The target is YddM, a putative helix-turn-helix transcriptional regulator from Enterobacterales. The site is a largely helical surface, with a few loop residues, that mixes hydrophobic and charged side chains.

Target sequence: MRQFKISHPGEIIARDLEDLGVSGRRFALNIGVTPATVSRFLAGKTALTPTLAIRIAAALGSTPEFWLRLQSA

The binder is an antibody Fv, starting as: VH: QVQLVQSGAEVKKPGASVKVSCKASGYTFTSYYMHWVRQAPGQGLEWMGYINPYDGGTKYHQNFKDRVTMTRDTSISTAYMELSRLRSDDTAVYYCARDLRKQSPSLIFAYWGQGTTVTVSS VL: DIVMSQSPSSLSASVGDRVTITCKSSQSIYSVYLEKEMLAWYQQKPGKSPKLLIYWASRRASGVPDRFSGSGSGTDFTLTISSLQPEDFATYYCQQSLSGATFGQGTKLEIK

This is the structural model for those sequences.
Amino acid sequence: MRQFKISHPGEIIARDLEDLGVSGRRFALNIGVTPATVSRFLAGKTALTPTLAIRIAAALGSTPEFWLRLQSA
Amino acid sequence: QVQLVQSGAEVKKPGASVKVSCKASGYTFTSYYMHWVRQAPGQGLEWMGYINPYDGGTKYHQNFKDRVTMTRDTSISTAYMELSRLRSDDTAVYYCARDLRKQSPSLIFAYWGQGTTVTVSS
Amino acid sequence: DIVMSQSPSSLSASVGDRVTITCKSSQSIYSVYLEKEMLAWYQQKPGKSPKLLIYWASRRASGVPDRFSGSGSGTDFTLTISSLQPEDFATYYCQQSLSGATFGQGTKLEIK
């Protein structure tokens, strides 16, 4: 059985932030969440919540549903 | 090498529909948003919307929302744009364009198809 | 929609000239989320599809010669070609990406 490789949402977002030159801390402040929330999520220590998905979609585009779907895969 | 190859020119009458295809190669089709942009003769560029080939999710510009449908077939790495209820001012070159960023609709158009001329005349 | 206005509509210049094209948006296109000016520049030669030159106002796309540079912030942006080459004959478009995508009306550059 062949498995699709789907990037974890934290992995995609970390790559985007690196290319943008925006730290995870500054991104968290820019989207109105705590730096700890973003840090734990990017490190894979917490799941993407619906609230965080809404904030990420507002910043990076797509929909909250898309980001949540990547996580469940 | 990224390539976007579009279907050939179309001549349509007012009231008809047109479906333009865009076959992608040289990259993972489902990893990048696909946009559609048109250009009327002697005019500038007009963004119509995008599709996420991963899940088929779409976003359309308000001017086209009632008449455009964007789809894809992941088994042949092909995106489609269908515009219905055509009128003469829909005469344009229609482009598919791949987003610059992986899994993100940055709306920066890094790679473009060769264009498909659609002529709407009675 | 955010309206993008380019100036001039057309210009003629000689090989070797420094050329500046301006683009003005109807409102700020700065993204506080991404800390970027959400502006891109495209080159389109007759009968061809557009080619990305610059994004985020000043970042040059891969393979674009360094004579092309972009600058600006807020609502006022410029594309500069530092030493015009014969192959630079084209129409140039600016485009905002903060809210959907809208393009300027284009600037036609003719080489004499």
């Amino acid at each position: 059985m062949r498995q699709f490789k789907i990037s974890h949402p934290g992995e995609i977002i970390a790559r985007d932030l690196e290319d943008l030159g925006v730290s995870g801390r500054r991104f968290a402040l820019n989207i109105g969440v705590t730096p700890a929330t973003v840090s734990r999520f990017l490190a894979g220590k917490t799941a993407l919540t619906p609230t965080l998905a809404i904030r990420i979609a507002a910043a990076l585009g797509s929909t909250p549903e898309f980001w949540l779907r990547l996580q469940s895969a | 090498q990224v390539q976007l190859v579009q279907s050939g020119a179309e001549v349509k009458k007012p009231g008809a529909s047109v479906k333009v295809s865009c076959k992608a190669s040289g990259y993972t089709f489902t990893s990048y948003y696909m946009h559609w942009v048109r250009q009327a003769p002697g005019q500038g560029l007009e963004w119509m919307g995008y599709i996420n080939p991963y899940d088929g999710g779409t976003k359309y510009h308000q001017n086209f929302k009632d008449r455009v449908t964007m789809t894809r077939d992941t088994s042949i790495s092909t995106a489609y744009m269908e515009l219905s209820r055509l009128r003469s001012d829909d005469t344009a070159v229609y482009y598919c364009a791949r987003d610059l960023r992986k899994q993100s609709p940055s709306l920066i158009f890094a790679y473009w198809g060769q264009g498909t001329t659609v002529t709407v005349s009675s | 929609d955010i309206v993008m206005s380019q100036s001039p509509s057309s210009l003629s210049a000689s090989v070797g000239d420094r050329v500046t094209i301006t683009c003005k948006s109807s409102q700020s296109i700065y993204s506080v989320y991404l800390e970027k000016e959400m502006l891109a520049w495209y080159q389109q030669k007759p009968g061809k599809s557009p080619k990305l030159l610059i994004y985020w106002a000043s970042r040059r796309a891969s393979g674009v010669p360094d004579r092309f540079s972009g600058s600006g912030s807020g609502t006022d942006f410029t594309l500069t070609i530092s030493s015009l080459q014969p192959e630079d004959f084209a129409t140039y478009y600016c485009q905002q990406s903060l809210s959907g995508a809208t393009f300027g009306q284009g600037t036609k550059l003719e080489i004499k």

All structures and binding effects here are predicted by computation, and none has been measured. Binder residues are marked HC (heavy chain) or LC (light chain) and numbered sequentially along each chain; unmarked residues belong to the target. Each variant is made from, and compared with, the best design so far, called the incumbent.

## Variant 1

HC P105 in CDR-H3 rests on G61 and S62, while LC Y33 in CDR-L1 lies against N30, I31, A58 and A59. What does HC P105V + LC Y33I do?

Predicted binding is essentially unchanged, so the starting design stays. The valine touches G61 and the isoleucine A59, and their backbones hydrogen-bond to L60 and N30 respectively. New hydrogen bonds may offset the lost packing.

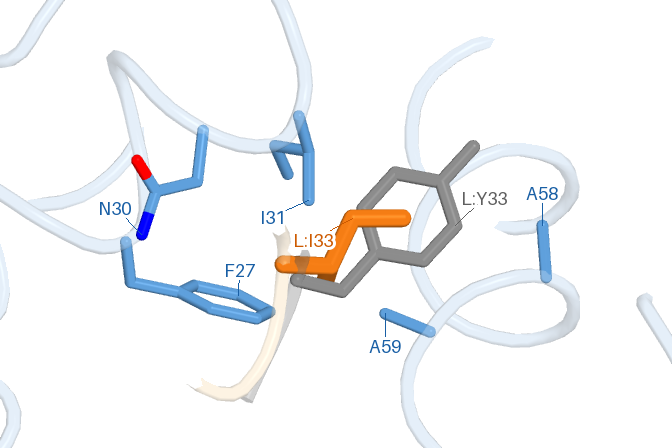
LC Y33I is shown near N30, I31, A58 and A59, with the old side chain gray, the new one orange and target residues blue. Dashes in these pictures mark polar contacts in a single prediction; the text counts only contacts that most of the models share.

## Variant 2

HC Y54 in CDR-H2 contacts I6, F66 and L70, whereas HC L100 in CDR-H3 has no lasting contact with the target. How does HC Y54F + HC L100Y fare?

Predicted binding is improved, and this becomes the incumbent. The phenylalanine keeps the same hydrophobic partners, and the new tyrosine hydrogen-bonds to D19. HC S104 also trades a hydrogen bond to the L60 backbone for contact with W67. The bond to D19 is a plausible cause, though this pair alone cannot separate the changes.

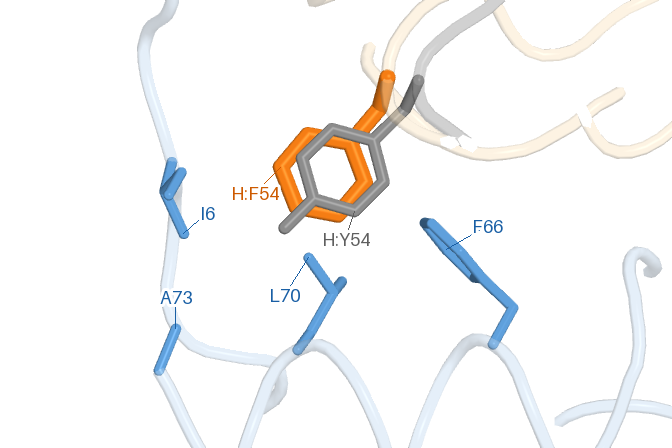
HC Y54F is shown beside I6, F66 and L70.

## Variant 3

HC P105 sits on G61 and S62, and LC K36 in CDR-L1 lies against L20 and hydrogen-bonds to its backbone. What follows from HC P105N + LC K36M?

Predicted binding is greatly reduced, and the complex cannot be modelled reliably. Losing proline may loosen CDR-H3, and methionine cannot donate lysine's hydrogen bond; either could contribute.

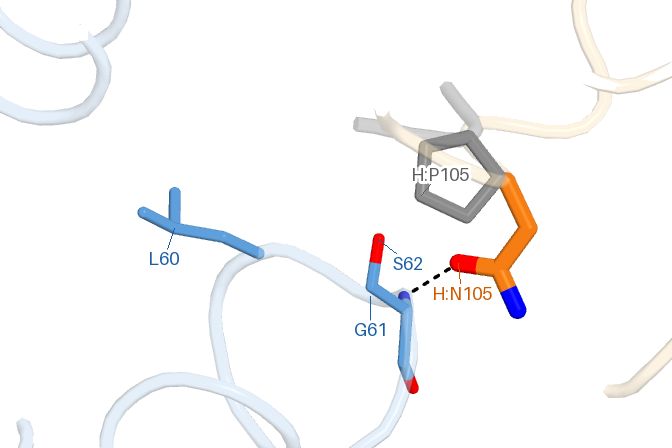
HC P105N is shown with L60, G61 and S62.

## Variant 4

HC S31 in CDR-H1 has no steady partner, while HC S104 in CDR-H3 hydrogen-bonds to D16 and touches W67. What is the effect of HC S31N + HC S104D?

The pair sharply reduces predicted binding and leaves no dependable structure to inspect. An aspartate beside D16 would probably be repelled, but a role for the asparagine cannot be excluded.

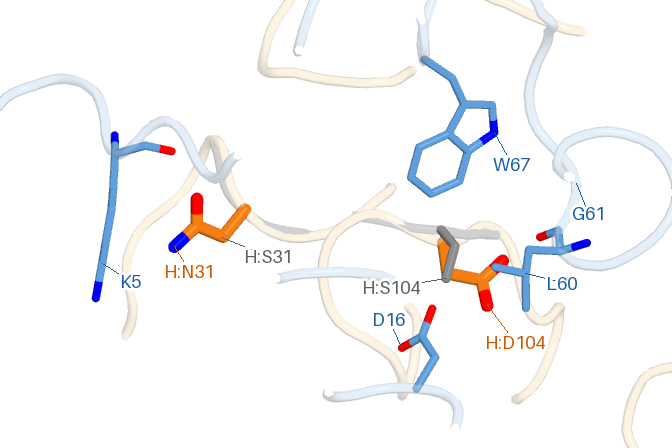
HC S31N + HC S104D is overlaid on the incumbent's pose, with K5, D16, L60 and W67.

## Variant 5

LC E35 in CDR-L1 touches V22, forms a salt bridge with R26 and hydrogen-bonds to N30. Its neighbour LC K36 holds L20. What happens with LC E35K + LC K36L?

Predicted binding is much reduced, and the antibody's placement becomes uncertain. The charge reversal likely sets lysine against R26, while leucine has no side-chain donor for the L20 backbone.

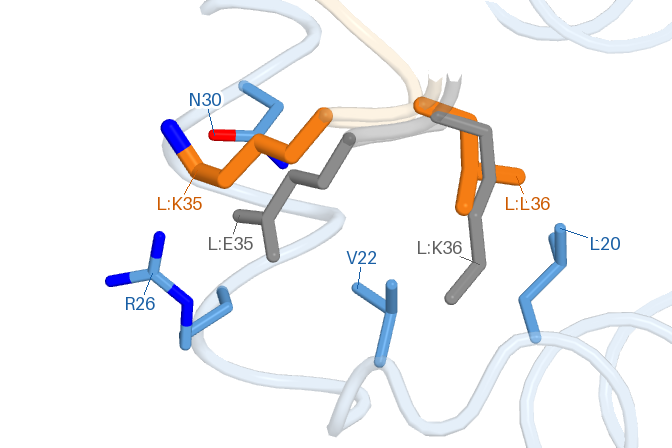
LC E35K + LC K36L is superimposed on the incumbent's pose near L20, V22, R26 and N30.

## Variant 6

LC L34 in CDR-L1 contacts L20, and LC W56 in CDR-L2 covers D19 and L20. How does LC L34F + LC W56K compare?

With these changes, predicted binding is strongly reduced, and no trustworthy arrangement emerges. Phenylalanine may crowd L20, or lysine may be a poor substitute for tryptophan's broad face.

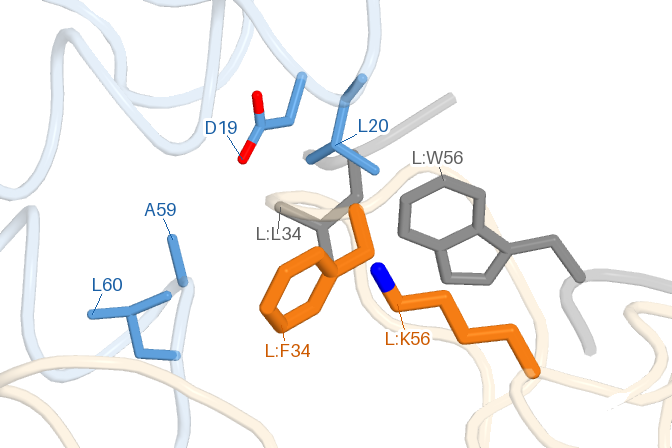
LC L34F + LC W56K is shown with D19, L20, A59 and L60.

## Variant 7

HC S104 meets D16 and W67, and LC E35 meets V22, R26 and N30. What comes of HC S104T + LC E35Q?

Although both changes are conservative, predicted binding is greatly reduced, and the new contacts cannot be assigned with confidence. Glutamine lacks the charge that pairs with R26, and threonine's extra methyl group might not fit.

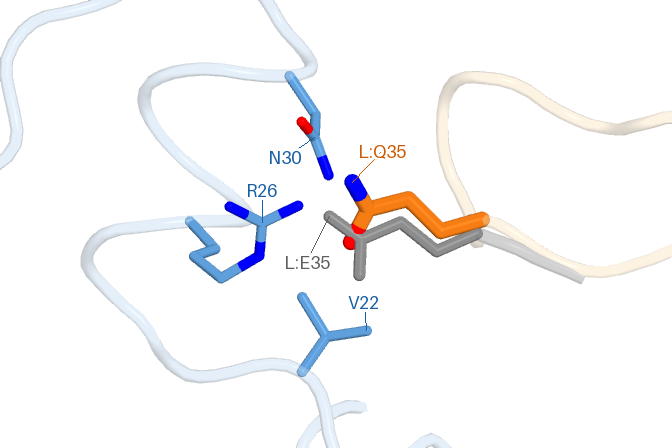
LC E35Q is laid over the incumbent's pose beside V22, R26 and N30.

## Variant 8

In the incumbent, HC Q103 in CDR-H3 leans on I12. What does HC Q103M do?

Predicted binding is greatly improved, making this the new incumbent. Methionine keeps I12 and also reaches F66 and L70. Its flexible, nonpolar side chain probably suits this hydrophobic patch better than a polar amide does. HC K102 also loses contact with R15, which may ease repulsion between like charges.

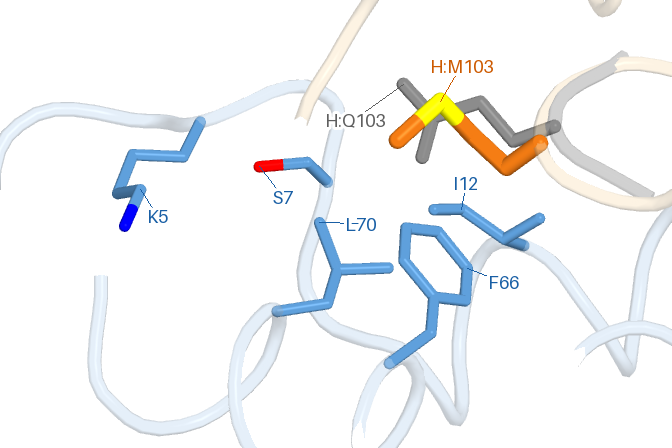
HC Q103M is shown among I12, F66 and L70.

## Variant 9

HC S31 still lacks a steady partner, and HC P105 still rests on G61 and S62. What results from HC S31I + HC P105S?

Predicted binding is reduced. The isoleucine only grazes F4, and the serine makes a backbone hydrogen bond with G61. Despite some new contacts elsewhere, HC Y33 loses its hydrogen bond to S62, HC R101 its salt bridge to D16, and HC S104 its contact with W67. Proline may help hold the loop in shape, although valine was tolerated in variant 1.

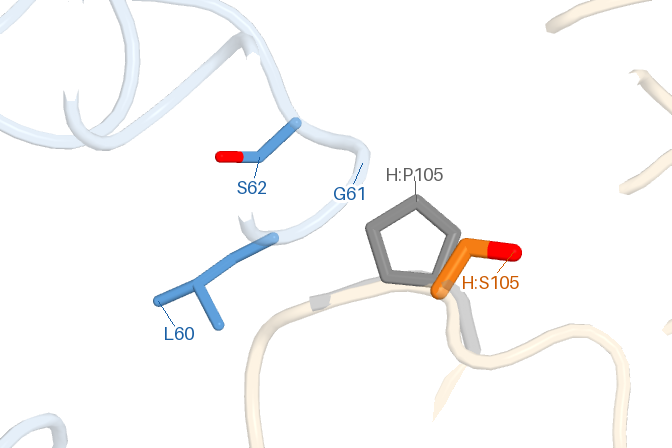
HC P105S is shown next to L60, G61 and S62.

## Variant 10

LC S31 in CDR-L1 makes no consistent contact, while LC K36 engages L20 and its backbone. How does LC S31N + LC K36Q perform?

Here predicted binding is heavily reduced. The asparagine brushes A59 and the glutamine keeps both interactions with L20, so the local contacts do not explain the result. HC S104 does come away from L60 and W67, and the loss of lysine's charge may matter.

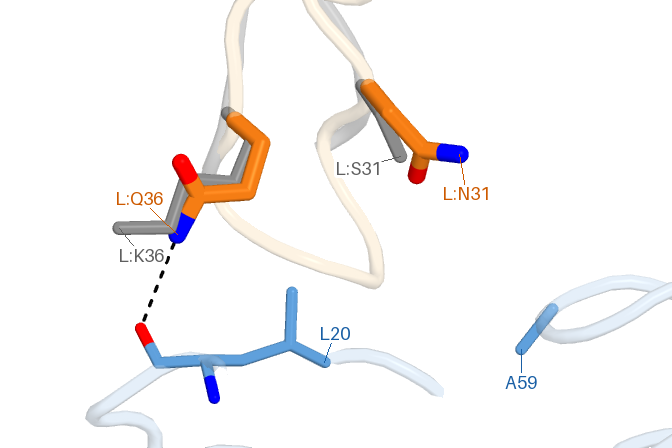
LC S31N + LC K36Q is shown with L20 and A59.

## Variant 11

LC W56 lies across D19 and L20. What happens with LC W56G?

This single change greatly reduces predicted binding. Glycine makes no lasting contact, and the links from HC Y100 to D19, HC R101 to D16 (the salt bridge) and LC E35 to V22 also go. The large ring seems to support the surrounding interface as well as making its own contacts.

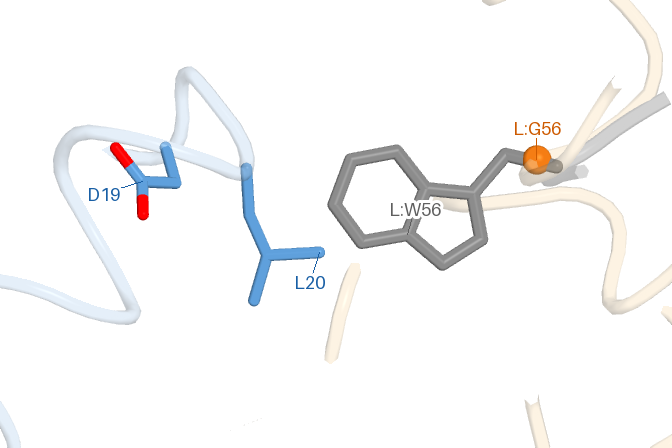
LC W56G is shown beside D19 and L20.

## Variant 12

HC D55 in CDR-H2 forms a salt bridge with R69, and LC W56 covers D19 and L20. What is the effect of HC D55W + LC W56N?

Predicted binding is sharply reduced. The new tryptophan lies against F66 and R69 without the salt bridge, and the asparagine scarcely reaches L20. HC F54 exchanges F66 for A73, and HC R101 loses its salt bridge to D16. Given variant 11, removing LC W56 could be enough, so the effect of HC D55W remains unclear.

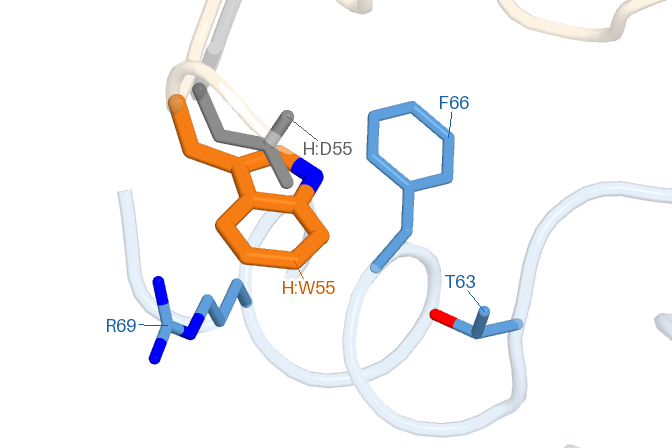
HC D55W is shown with T63, F66 and R69.

## Variant 13

LC K36 touches L20 and donates a hydrogen bond to its backbone. What does LC K36M do alone?

Predicted binding is greatly reduced. Methionine still touches L20, but the hydrogen bond is gone. HC S104 shifts from L60 and W67 to D16, and LC E35 leaves V22. Since the glutamine variant kept the bond and also fared badly, the position probably favors lysine's charged tip and reach.

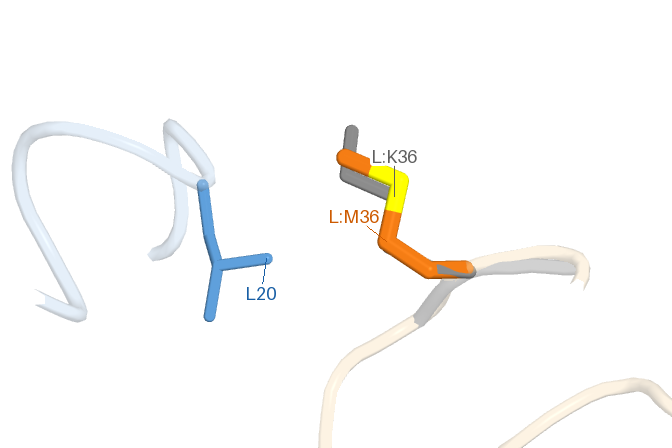
LC K36M is shown against L20.

## Variant 14

HC F54 now contacts F66 and L70. What follows when HC F54Y restores the original residue?

Predicted binding is about unchanged, and the incumbent keeps phenylalanine. Tyrosine touches the same residues, so its hydroxyl appears to matter little. This suggests that HC L100Y supplied the gain in variant 2.

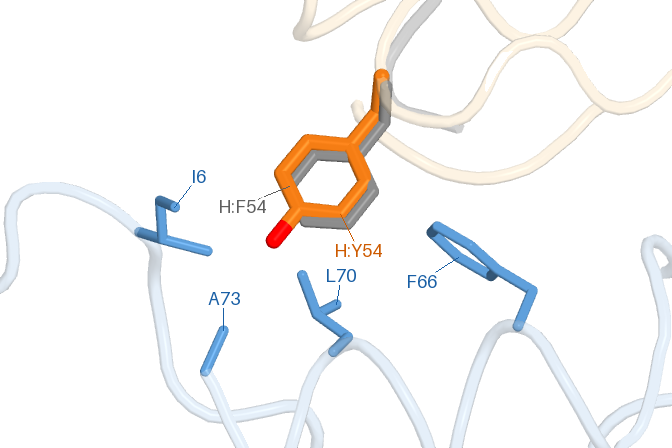
HC F54Y is shown near I6, F66, L70 and A73.

## Variant 15

LC E35 touches V22, pairs with R26 and hydrogen-bonds to N30. How does LC E35Q fare by itself?

Predicted binding is much reduced. Glutamine rests against R26 but loses the salt bridge and the contacts with V22 and N30, while HC S104 leaves W67. Because the two side chains are similar in shape, the negative charge is likely what counts. This change could also account for variant 7.

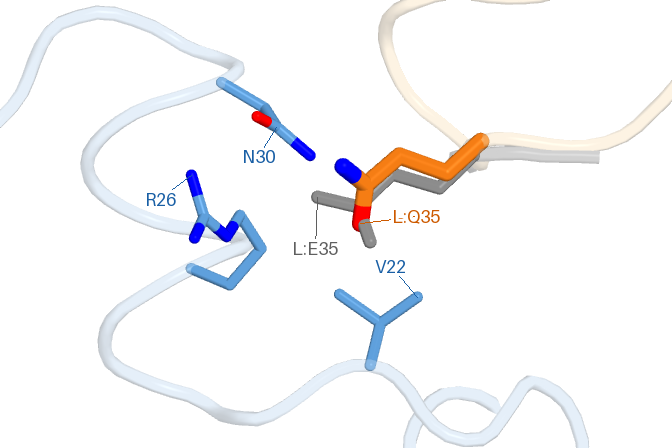
LC E35Q is shown with V22, R26 and N30.

## What the predictions favor

The best design is variant 8, carrying HC Y54F + HC L100Y + HC Q103M. Its predicted binding is greatly improved over the start, and its interface is modelled with confidence.

Final sequence: VH: QVQLVQSGAEVKKPGASVKVSCKASGYTFTSYYMHWVRQAPGQGLEWMGYINPFDGGTKYHQNFKDRVTMTRDTSISTAYMELSRLRSDDTAVYYCARDYRKMSPSLIFAYWGQGTTVTVSS VL: DIVMSQSPSSLSASVGDRVTITCKSSQSIYSVYLEKEMLAWYQQKPGKSPKLLIYWASRRASGVPDRFSGSGSGTDFTLTISSLQPEDFATYYCQQSLSGATFGQGTKLEIK

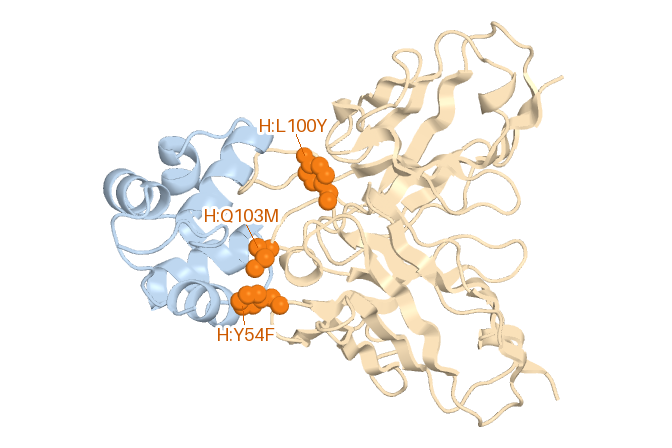
The whole complex is shown with the target pale blue, the binder pale orange and the side chains changed from the start as orange spheres.

On the heavy chain, the predictions favor a flexible, nonpolar methionine at HC 103 against I12, F66 and L70, and probably a hydrogen-bonding tyrosine at HC 100 facing D19. Either phenylalanine or tyrosine serves at HC 54. On the light chain, they favor an acidic side chain at LC 35 for R26, lysine at LC 36 for the L20 backbone, and tryptophan's broad ring at LC 56 over D19 and L20.

They argue against neutralizing LC E35 or LC K36 and against shrinking LC W56. More tentatively, since the evidence comes from paired changes, they disfavor an acid at HC 104 near D16 and small polar replacements for HC P105.